# Antibody Fv designs against a T9SS type A sorting domain-containing protein

The target was a T9SS type A sorting domain-containing protein from Phnomibacter ginsenosidimutans.

Target sequence: MFVLNCMLATGQQITYSIADAAGRILMTNKQAVQQGMSQVSVDVSRMPAGILYLQIQTQDGQRTVQKLMKQ

Starting Fv, with heavy (H:) and light (L:) chains each numbered sequentially: VH: EVQLVESGGGLVKPGGSLRLSCAASGFTISNDAFNWVRQAPGKGLEWVGRIMSKAFGSPTDYAAPVKGRFTISRDDSKNTLYLQMNSLKSEDTAVYYCTTDGRPEDEPSARDYWGQGTLVTVSS VL: QSVLTQPPSVSGAPGQRVTISCTGSSSNIGYSYYVYWYQQLPGTAPKLIIYGNNKRPSGVPDRFSASKSGPSASLAITGLQAEDEADYYCQSGGNSPSTAIVFGTGTKVTVL

Structure prediction before any mutation:
């Protein structure tokens, strides 16, 4: 389980994607998140071990990429 | 009608340089990650490197034998990927494939696209 | 060292079952890493036939199946047909950017 802390100026839908080291998309999900501070739980239990890339995109066009190491 | 077409292969002397192209049609290359994979004559498949999609910031990674000599890039305006190969060695002789195997976001089956390959021969 | 070892060749008569092993280490296919299988017909580019350890893309016959257990993976072809004569490669990830993708050594399947 991976938890993202989000601070959003408006309630909006976010899209997040997880890719492996080869760039293969392993999952994509859309989630409605309320204005302000929120936590988004990302279930990685079925993902392969190794390097994962997490990309988050908000409806207002902000984009964040994180590199994760899953055991 | 998804298609990847590699070009730019040929004969080059050791120490030389060559740039391979991978032209895509039927889809937009910025939305996918791409890998270069090579296969020496009569040998197995060997990963060369990868460029991530634009959504992931396009980071590149390379296999150890080519790191520092090879560079992957893309030109979104031409819908084309490149593999710049410098300081070529005889062990770089191979058919070079570009490939993408990203899955559609709402499709459970894998998608798997490969070009037909372009031959690079490094020989004096 | 990121090596996925496959037998160089296997053979079978039409209609028989053949299996291809793919053995790595705990640092690549040991635990949670996904294993992929590719078929390469003579003179052609590789084609994905198994993804995510045991799943088939659309259009791949159900006589192809695969499994993974610990550091080992296996591809099985039942009802062997002449068109199955090809080279087969397993592929797994590693835990380093320079070993992000590792292919197996390859197995030639011969139909007798």

All structures and binding outcomes below were computed, and none was measured.

## H:lysine 54 to arginine, L:tyrosine 33 to methionine

H:Lys54, in CDR-H2, hydrogen-bonded through its backbone to target Arg63, and L:Tyr33, in CDR-L1, lay against target Ala49 and Gly50. The pair of substitutions was predicted to be neutral, so the starting design remained the current lead. H:Arg54 kept the bond, which did not involve its side chain. L:Met33 only grazed Ala49, suggesting that the ring's contacts were not essential.

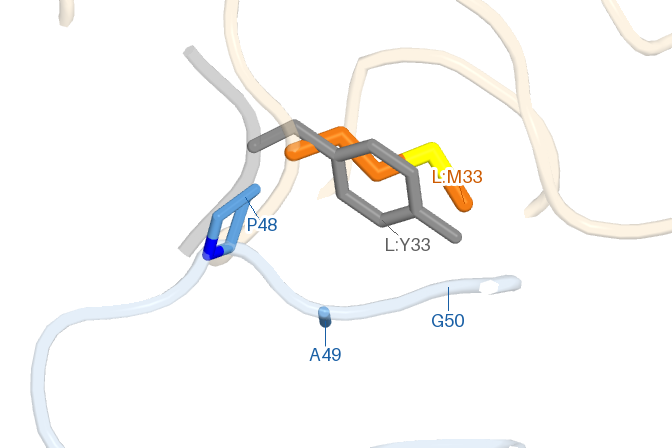
L:tyrosine 33 to methionine near target Pro48, Ala49 and Gly50, with the old side chain gray, the new one orange and target residues blue. Throughout, dashed lines are the polar contacts of just the one model drawn; the text goes by what most predictions agree on, which may be fewer bonds.

## H:phenylalanine 56 to tryptophan

H:Phe56, in CDR-H2, covered target Ser17, Ala19, Ile25, Tyr53, Leu54 and Gln55, mostly strand residues. This candidate was predicted to bind worse and was dropped. It could not be placed reliably on the target. The larger indole may have fitted poorly where the phenyl ring had nestled.

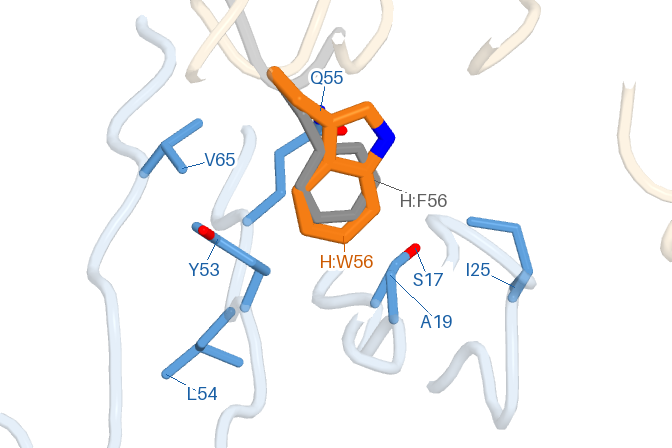
H:phenylalanine 56 to tryptophan, with target residues including Ala19, Ile25, Tyr53 and Gln55.

## H:glutamate 105 to aspartate, L:alanine 100 to serine

H:Glu105, in CDR-H3, brushed target Thr28, while L:Ala100, in CDR-L3, rested on target Ala21. The substitutions were expected to hurt and were not kept. The modelled binding position was uncertain. A hydroxyl beside Ala21's methyl group could have been unfavorable, but the shortened acid could also have been responsible.

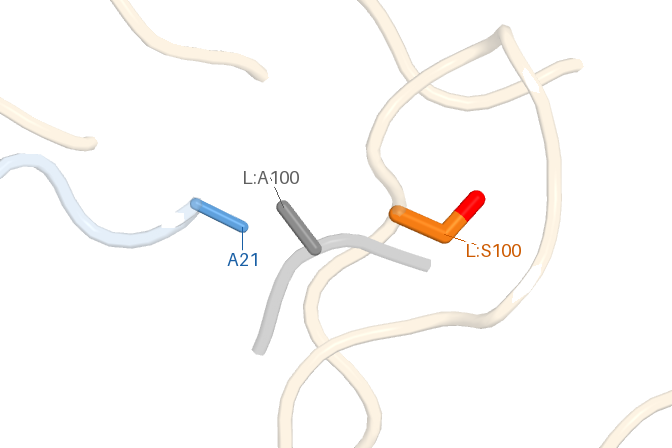
L:alanine 100 to serine beside target Ala21.

## H:methionine 52 to tyrosine, H:aspartate 101 to glutamine

H:Met52, in CDR-H2, touched target Gly23 and Tyr53. H:Asp101, in CDR-H3, leaned on target Arg24 and formed a salt bridge with it. The candidate was expected to be a weaker binder, and the starting design stayed. No dependable complex emerged. A rigid ring may have crowded the space that flexible methionine had filled, though the loss of charge was not tested separately.

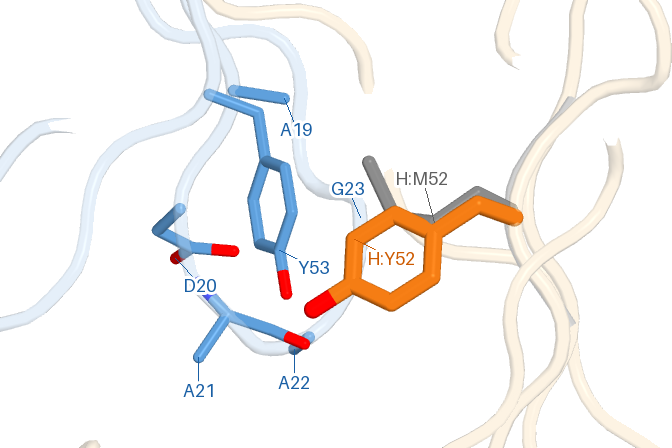
H:methionine 52 to tyrosine, overlaid on the earlier design's pose near target Ala19, Gly23 and Tyr53.

## H:phenylalanine 56 to tyrosine, L:tyrosine 34 to asparagine

H:Phe56 sat on the target's strands. L:Tyr34, in CDR-L1, contacted target Leu26 and Pro48 and hydrogen-bonded to the backbone of Arg46. These substitutions were predicted to be deleterious and were discarded. The binding geometry was unresolved. Either adding a hydroxyl to the first ring or removing the second ring might have disturbed nonpolar packing.

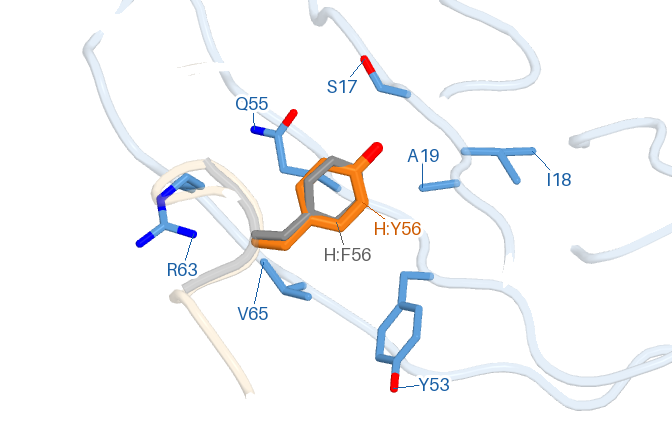
H:phenylalanine 56 to tyrosine, with target residues including Ser17, Ala19, Tyr53 and Gln55.

## L:asparagine 95 to glutamate

L:Asn95, in CDR-L3, made only glancing contact with target Ile51 and Met69. The candidate was predicted to bind better and became the current lead. L:Glu95 touched the same residues just as lightly, so its contacts did not explain the gain. Elsewhere in this model, H:Asp101 no longer engaged the target consistently.

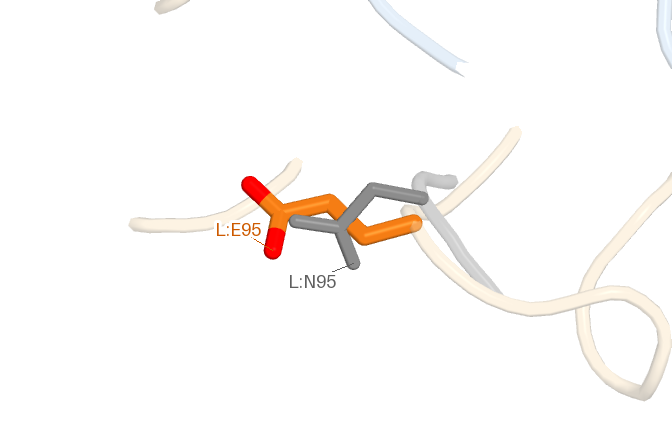
L:asparagine 95 to glutamate, with no target residue near enough to be drawn.

## H:proline 108 to valine, L:tyrosine 33 to phenylalanine

H:Pro108, in CDR-H3, skimmed target Ile25 and Leu26, and L:Tyr33 lay against target Ala49 and Gly50. Together the substitutions were expected to hurt, and neither was retained. H:Val108 made no lasting contact and L:Phe33 reached only Ala49, although H:Asp101 regained its salt bridge to target Arg24. Since methionine had been tolerated at L:33, losing proline's restraint on the loop was a plausible, unproven cause.

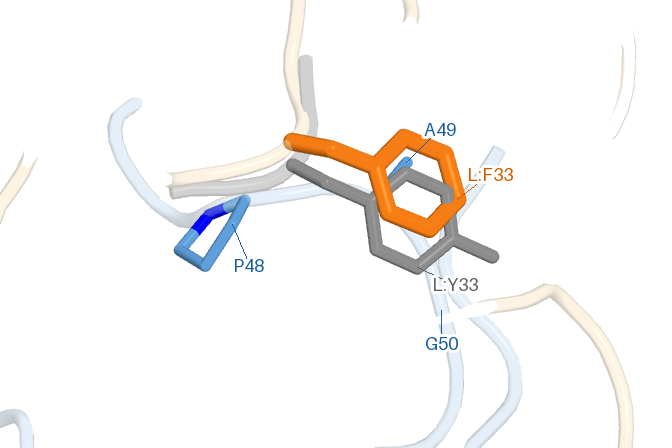
L:tyrosine 33 to phenylalanine near target Pro48, Ala49 and Gly50.

## H:phenylalanine 56 to tryptophan, L:tyrosine 31 to isoleucine

In the current lead, H:Phe56 contacted target Ser17, Ala19, Ile25, Tyr53 and Gln55, whereas L:Tyr31, in CDR-L1, had no stable contact. This candidate was predicted to bind far worse and was dropped. Its placement was unreliable. Tryptophan had already been unfavorable alone and probably contributed again, while isoleucine's share was unknown.

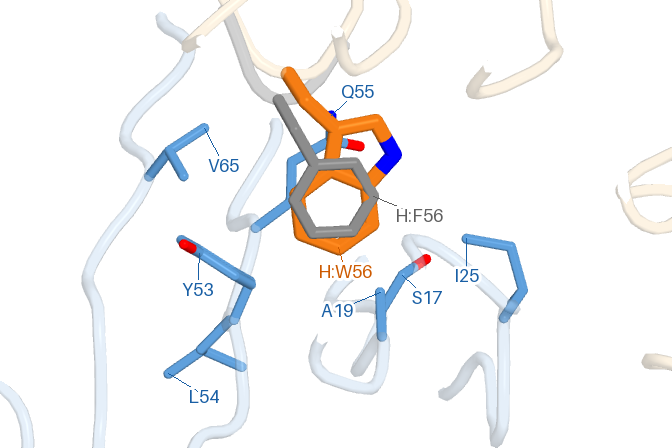
H:phenylalanine 56 to tryptophan, with target residues including Ser17, Ala19, Ile25 and Tyr53.

## H:phenylalanine 56 to leucine, L:serine 32 to glutamine

H:Phe56 occupied the same strand patch, and L:Ser32, in CDR-L1, shared a backbone-to-backbone hydrogen bond with target Ala49. The candidate was expected to be a much weaker binder, leaving the current lead unchanged. No convincing binding mode was found. Leucine is hydrophobic but lacks a broad, flat face, which may have mattered, although glutamine could have contributed too.

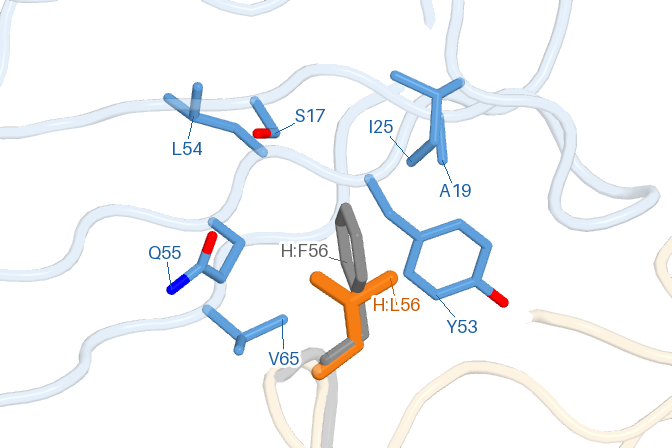
H:phenylalanine 56 to leucine, overlaid on the earlier design's pose near target Ala19, Ile25, Tyr53 and Gln55.

## H:alanine 55 to glutamine, L:glutamine 91 to glutamate

H:Ala55, in CDR-H2, rested against target Gln55, and L:Gln91, in CDR-L3, hydrogen-bonded to target Arg24. The pair was predicted to be deleterious and was set aside. H:Gln55 added hydrogen bonds to target Ser17 and Gln55, and both L:Glu91 and H:Asp101 formed salt bridges with Arg24, while H:Lys54 lost its bond to target Arg63. The new polar interactions may not have repaid the cost of stripping water from these groups.

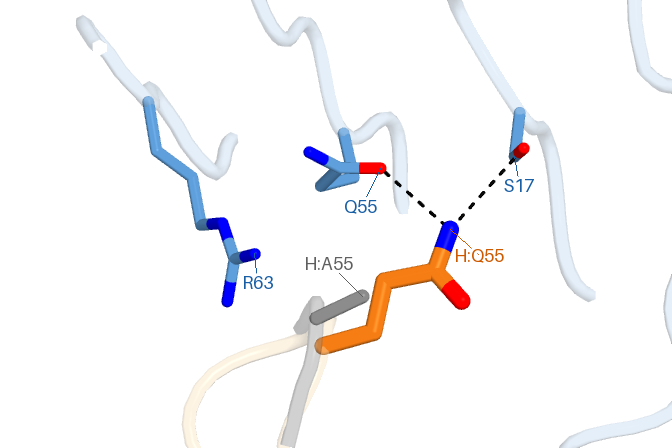
H:alanine 55 to glutamine near target Ser17, Gln55 and Arg63.

## L:serine 32 to valine, L:tyrosine 34 to histidine

L:Ser32 held its backbone bond to target Ala49, and L:Tyr34 now touched only target Pro48. The candidate was predicted to bind worse and was not adopted. L:His34 still met Pro48 and the H:Asp101 salt bridge returned, but L:Val32 lost its hold on the target. Branched valine may have disfavored the backbone shape needed for that bond, or the smaller histidine ring may have packed less well.

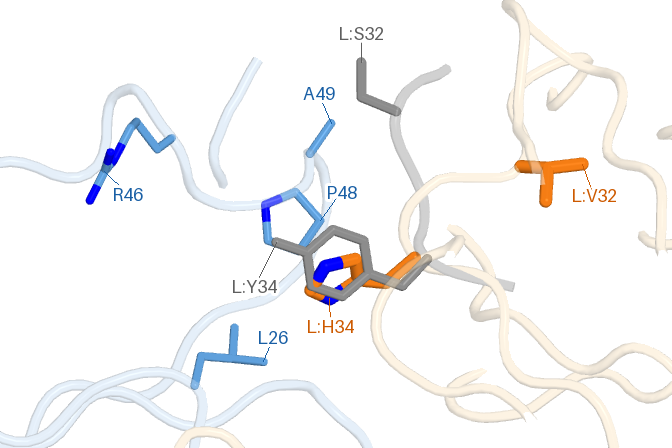
L:serine 32 to valine and L:tyrosine 34 to histidine near target Leu26, Arg46, Pro48 and Ala49.

## H:aspartate 112 to glutamate, L:tyrosine 34 to tryptophan

H:Asp112, in CDR-H3, had no persistent target contact, and L:Tyr34 lay on target Pro48. The substitutions were expected to help, and both entered the current lead. H:Glu112 formed a salt bridge with target Arg24, while L:Trp34 spanned Leu26 and Pro48. The longer acid and the broader nonpolar ring each offered a plausible benefit, but their effects could not be separated.

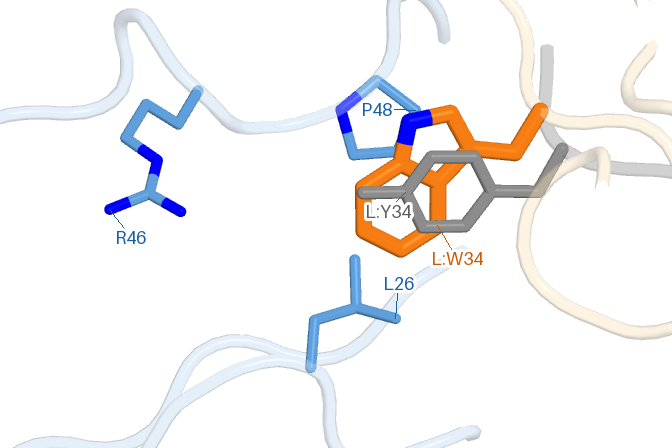
L:tyrosine 34 to tryptophan near target Leu26, Arg46 and Pro48.

## H:aspartate 101 to alanine, L:serine 32 to glycine

H:Asp101 lacked a consistent contact, while L:Ser32 touched target Ala49 and bonded to its backbone. This candidate was expected to be a stronger binder and took over as the current lead. H:Ala101 settled against target Gly23 and Arg24, and L:Gly32 preserved the backbone bond. H:Pro104 gained contact with Arg24 and L:Tyr31 with target Ala49 and Gln71, although H:Arg50 lost a hydrogen bond to target Tyr53. Shedding an unpaired charge, freeing the light-chain loop, or both may have allowed a closer fit.

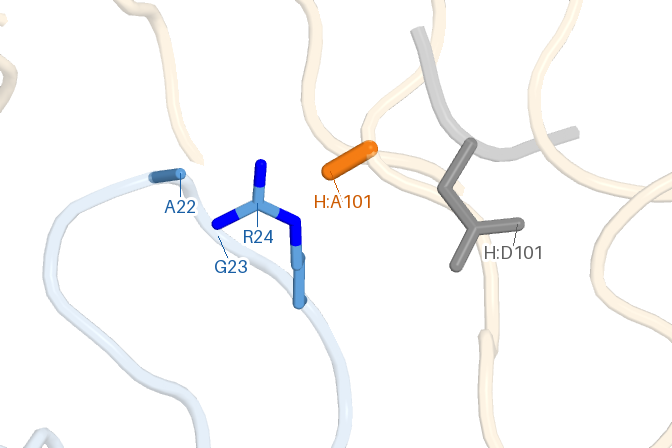
H:aspartate 101 to alanine beside target Ala22, Gly23 and Arg24.

## H:methionine 52 to lysine, H:glycine 102 to valine

H:Met52 lay against target Gly23 and Tyr53, and H:Gly102, in CDR-H3, made a backbone-to-backbone hydrogen bond with target Ile25. The combination was predicted to be strongly deleterious and was dropped. The complex could not be modelled with confidence. Lysine may have buried a charge at a nonpolar contact, and valine may have obstructed the close approach of the backbones.

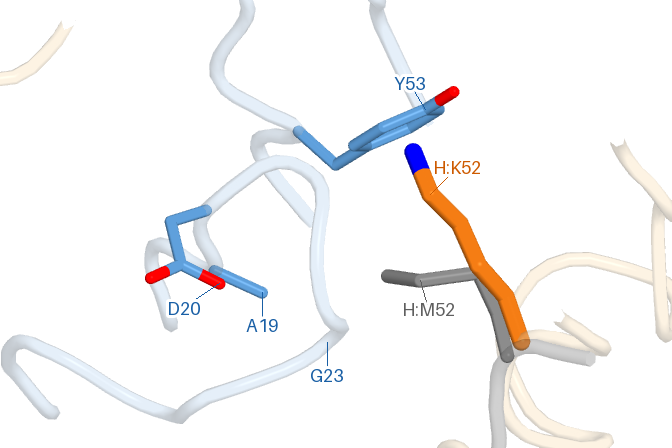
H:methionine 52 to lysine, overlaid on the earlier design's pose near target Ala19, Asp20, Gly23 and Tyr53.

## L:glycine 32 to leucine, L:isoleucine 101 to aspartate

L:Gly32 bonded to the backbone of target Ala49, and L:Ile101, in CDR-L3, pressed against target Ala22. The candidate was predicted to bind much worse, so the current lead stood. Its position on the target was uncertain. Putting a carboxylate against Ala22's methyl group was a likely penalty, though leucine's effect was not isolated.

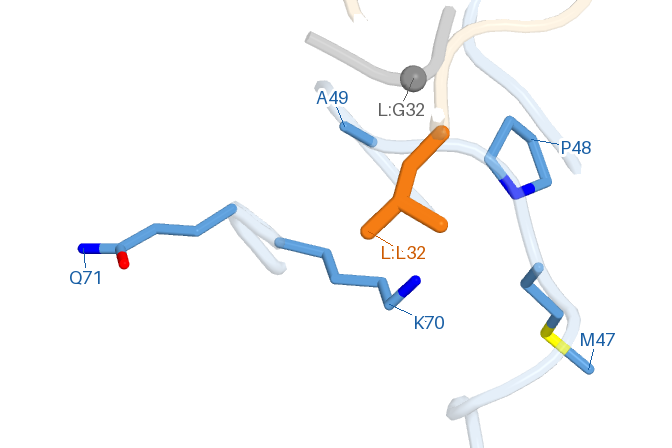
L:glycine 32 to leucine, with target residues including Pro48, Ala49 and Gln71.

## H:proline 104 to tyrosine, L:glycine 32 to tyrosine

H:Pro104, in CDR-H3, contacted target Arg24, and L:Gly32 held the backbone bond to target Ala49. The substitutions were predicted to be neutral and were not carried forward. Both tyrosines preserved those interactions, so L:32 evidently did not have to be small. H:Tyr104 added a backbone bond to target Ile25, and H:Glu105 hydrogen-bonded to target Thr28. These gains may have been offset as L:Tyr31 lost target Ala49 and Gln71 and L:Trp34 lost target Met47.

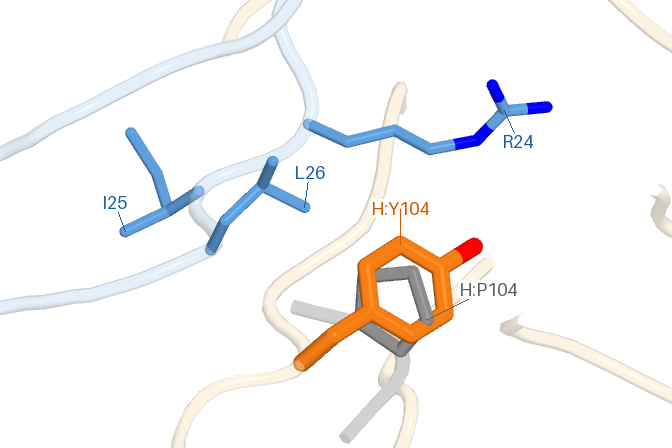
H:proline 104 to tyrosine near target Arg24, Ile25 and Leu26.

## H:phenylalanine 56 to isoleucine

H:Phe56 still covered target Ser17, Ala19, Ile25, Tyr53 and Gln55. The substitution was expected to hurt and was not kept. H:Ile56 retained Tyr53 and Gln55 and reached target Val65, but gave up the other residues, and H:Pro104 lost contact with target Arg24. Hydrophobicity alone seemed insufficient without the phenyl ring's shape.

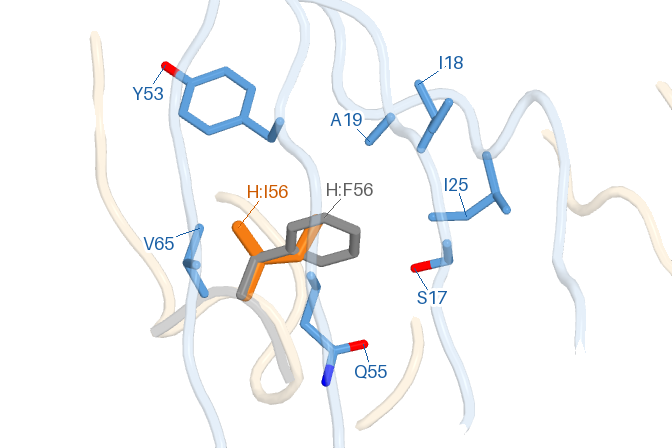
H:phenylalanine 56 to isoleucine, with target residues including Ala19, Tyr53, Gln55 and Val65.

## The final design and the target's preferences

The best design overall combined L:asparagine 95 to glutamate, H:aspartate 112 to glutamate, L:tyrosine 34 to tryptophan, H:aspartate 101 to alanine and L:serine 32 to glycine. It was predicted to bind far better than the start, with moderate confidence in its modelled interface.

Final sequences: VH: EVQLVESGGGLVKPGGSLRLSCAASGFTISNDAFNWVRQAPGKGLEWVGRIMSKAFGSPTDYAAPVKGRFTISRDDSKNTLYLQMNSLKSEDTAVYYCTTAGRPEDEPSAREYWGQGTLVTVSS VL: QSVLTQPPSVSGAPGQRVTISCTGSSSNIGYGYWVYWYQQLPGTAPKLIIYGNNKRPSGVPDRFSASKSGPSASLAITGLQAEDEADYYCQSGGESPSTAIVFGTGTKVTVL

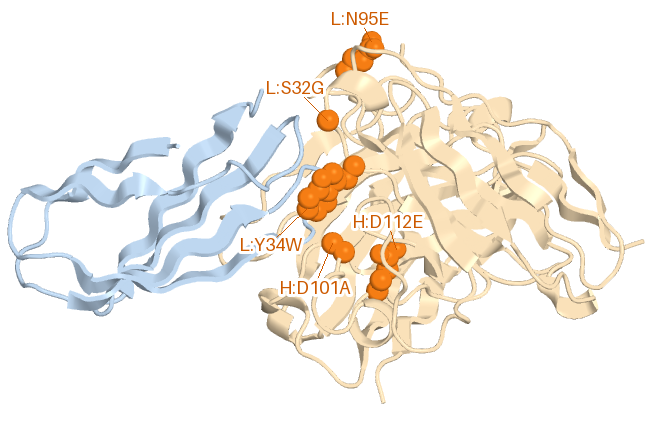
The whole final complex, with the target pale blue, the binder pale orange and side chains that differ from the start as orange spheres.

On the target's strands, the predictions favored phenylalanine at H:56, with methionine at H:52 nearby. Tryptophan and isoleucine at H:56 were each unfavorable alone, as were pairs containing tyrosine or leucine there.

Around the target loop from Ala21 to Ile25, they favored small or nonpolar side chains at H:Ala33, H:Ala101, L:Ala100 and L:Ile101, with H:Asn35, H:Arg50 and H:Gly102 bonding to the target's backbone. Target Arg24 was held by contacts with L:Tyr36 and H:Pro104 and hydrogen bonds from L:Tyr38 and L:Gln91. Salt bridges to it were a poor guide: they appeared in several candidates predicted to be weaker, and even that of H:Glu112 was absent from the final model.

At target Met47 to Gly50, the predictions favored a large aromatic at L:34 and a residue at L:32 that kept the backbone bond to Ala49, as glycine, serine and tyrosine did. Glutamate at L:95 was also favored, for reasons its contacts did not reveal. With the caution that most substitutions were tested in pairs, the predictions argued against reshaping H:56, adding bulk at H:102, and placing charged or polar groups at H:52, L:100 or L:101.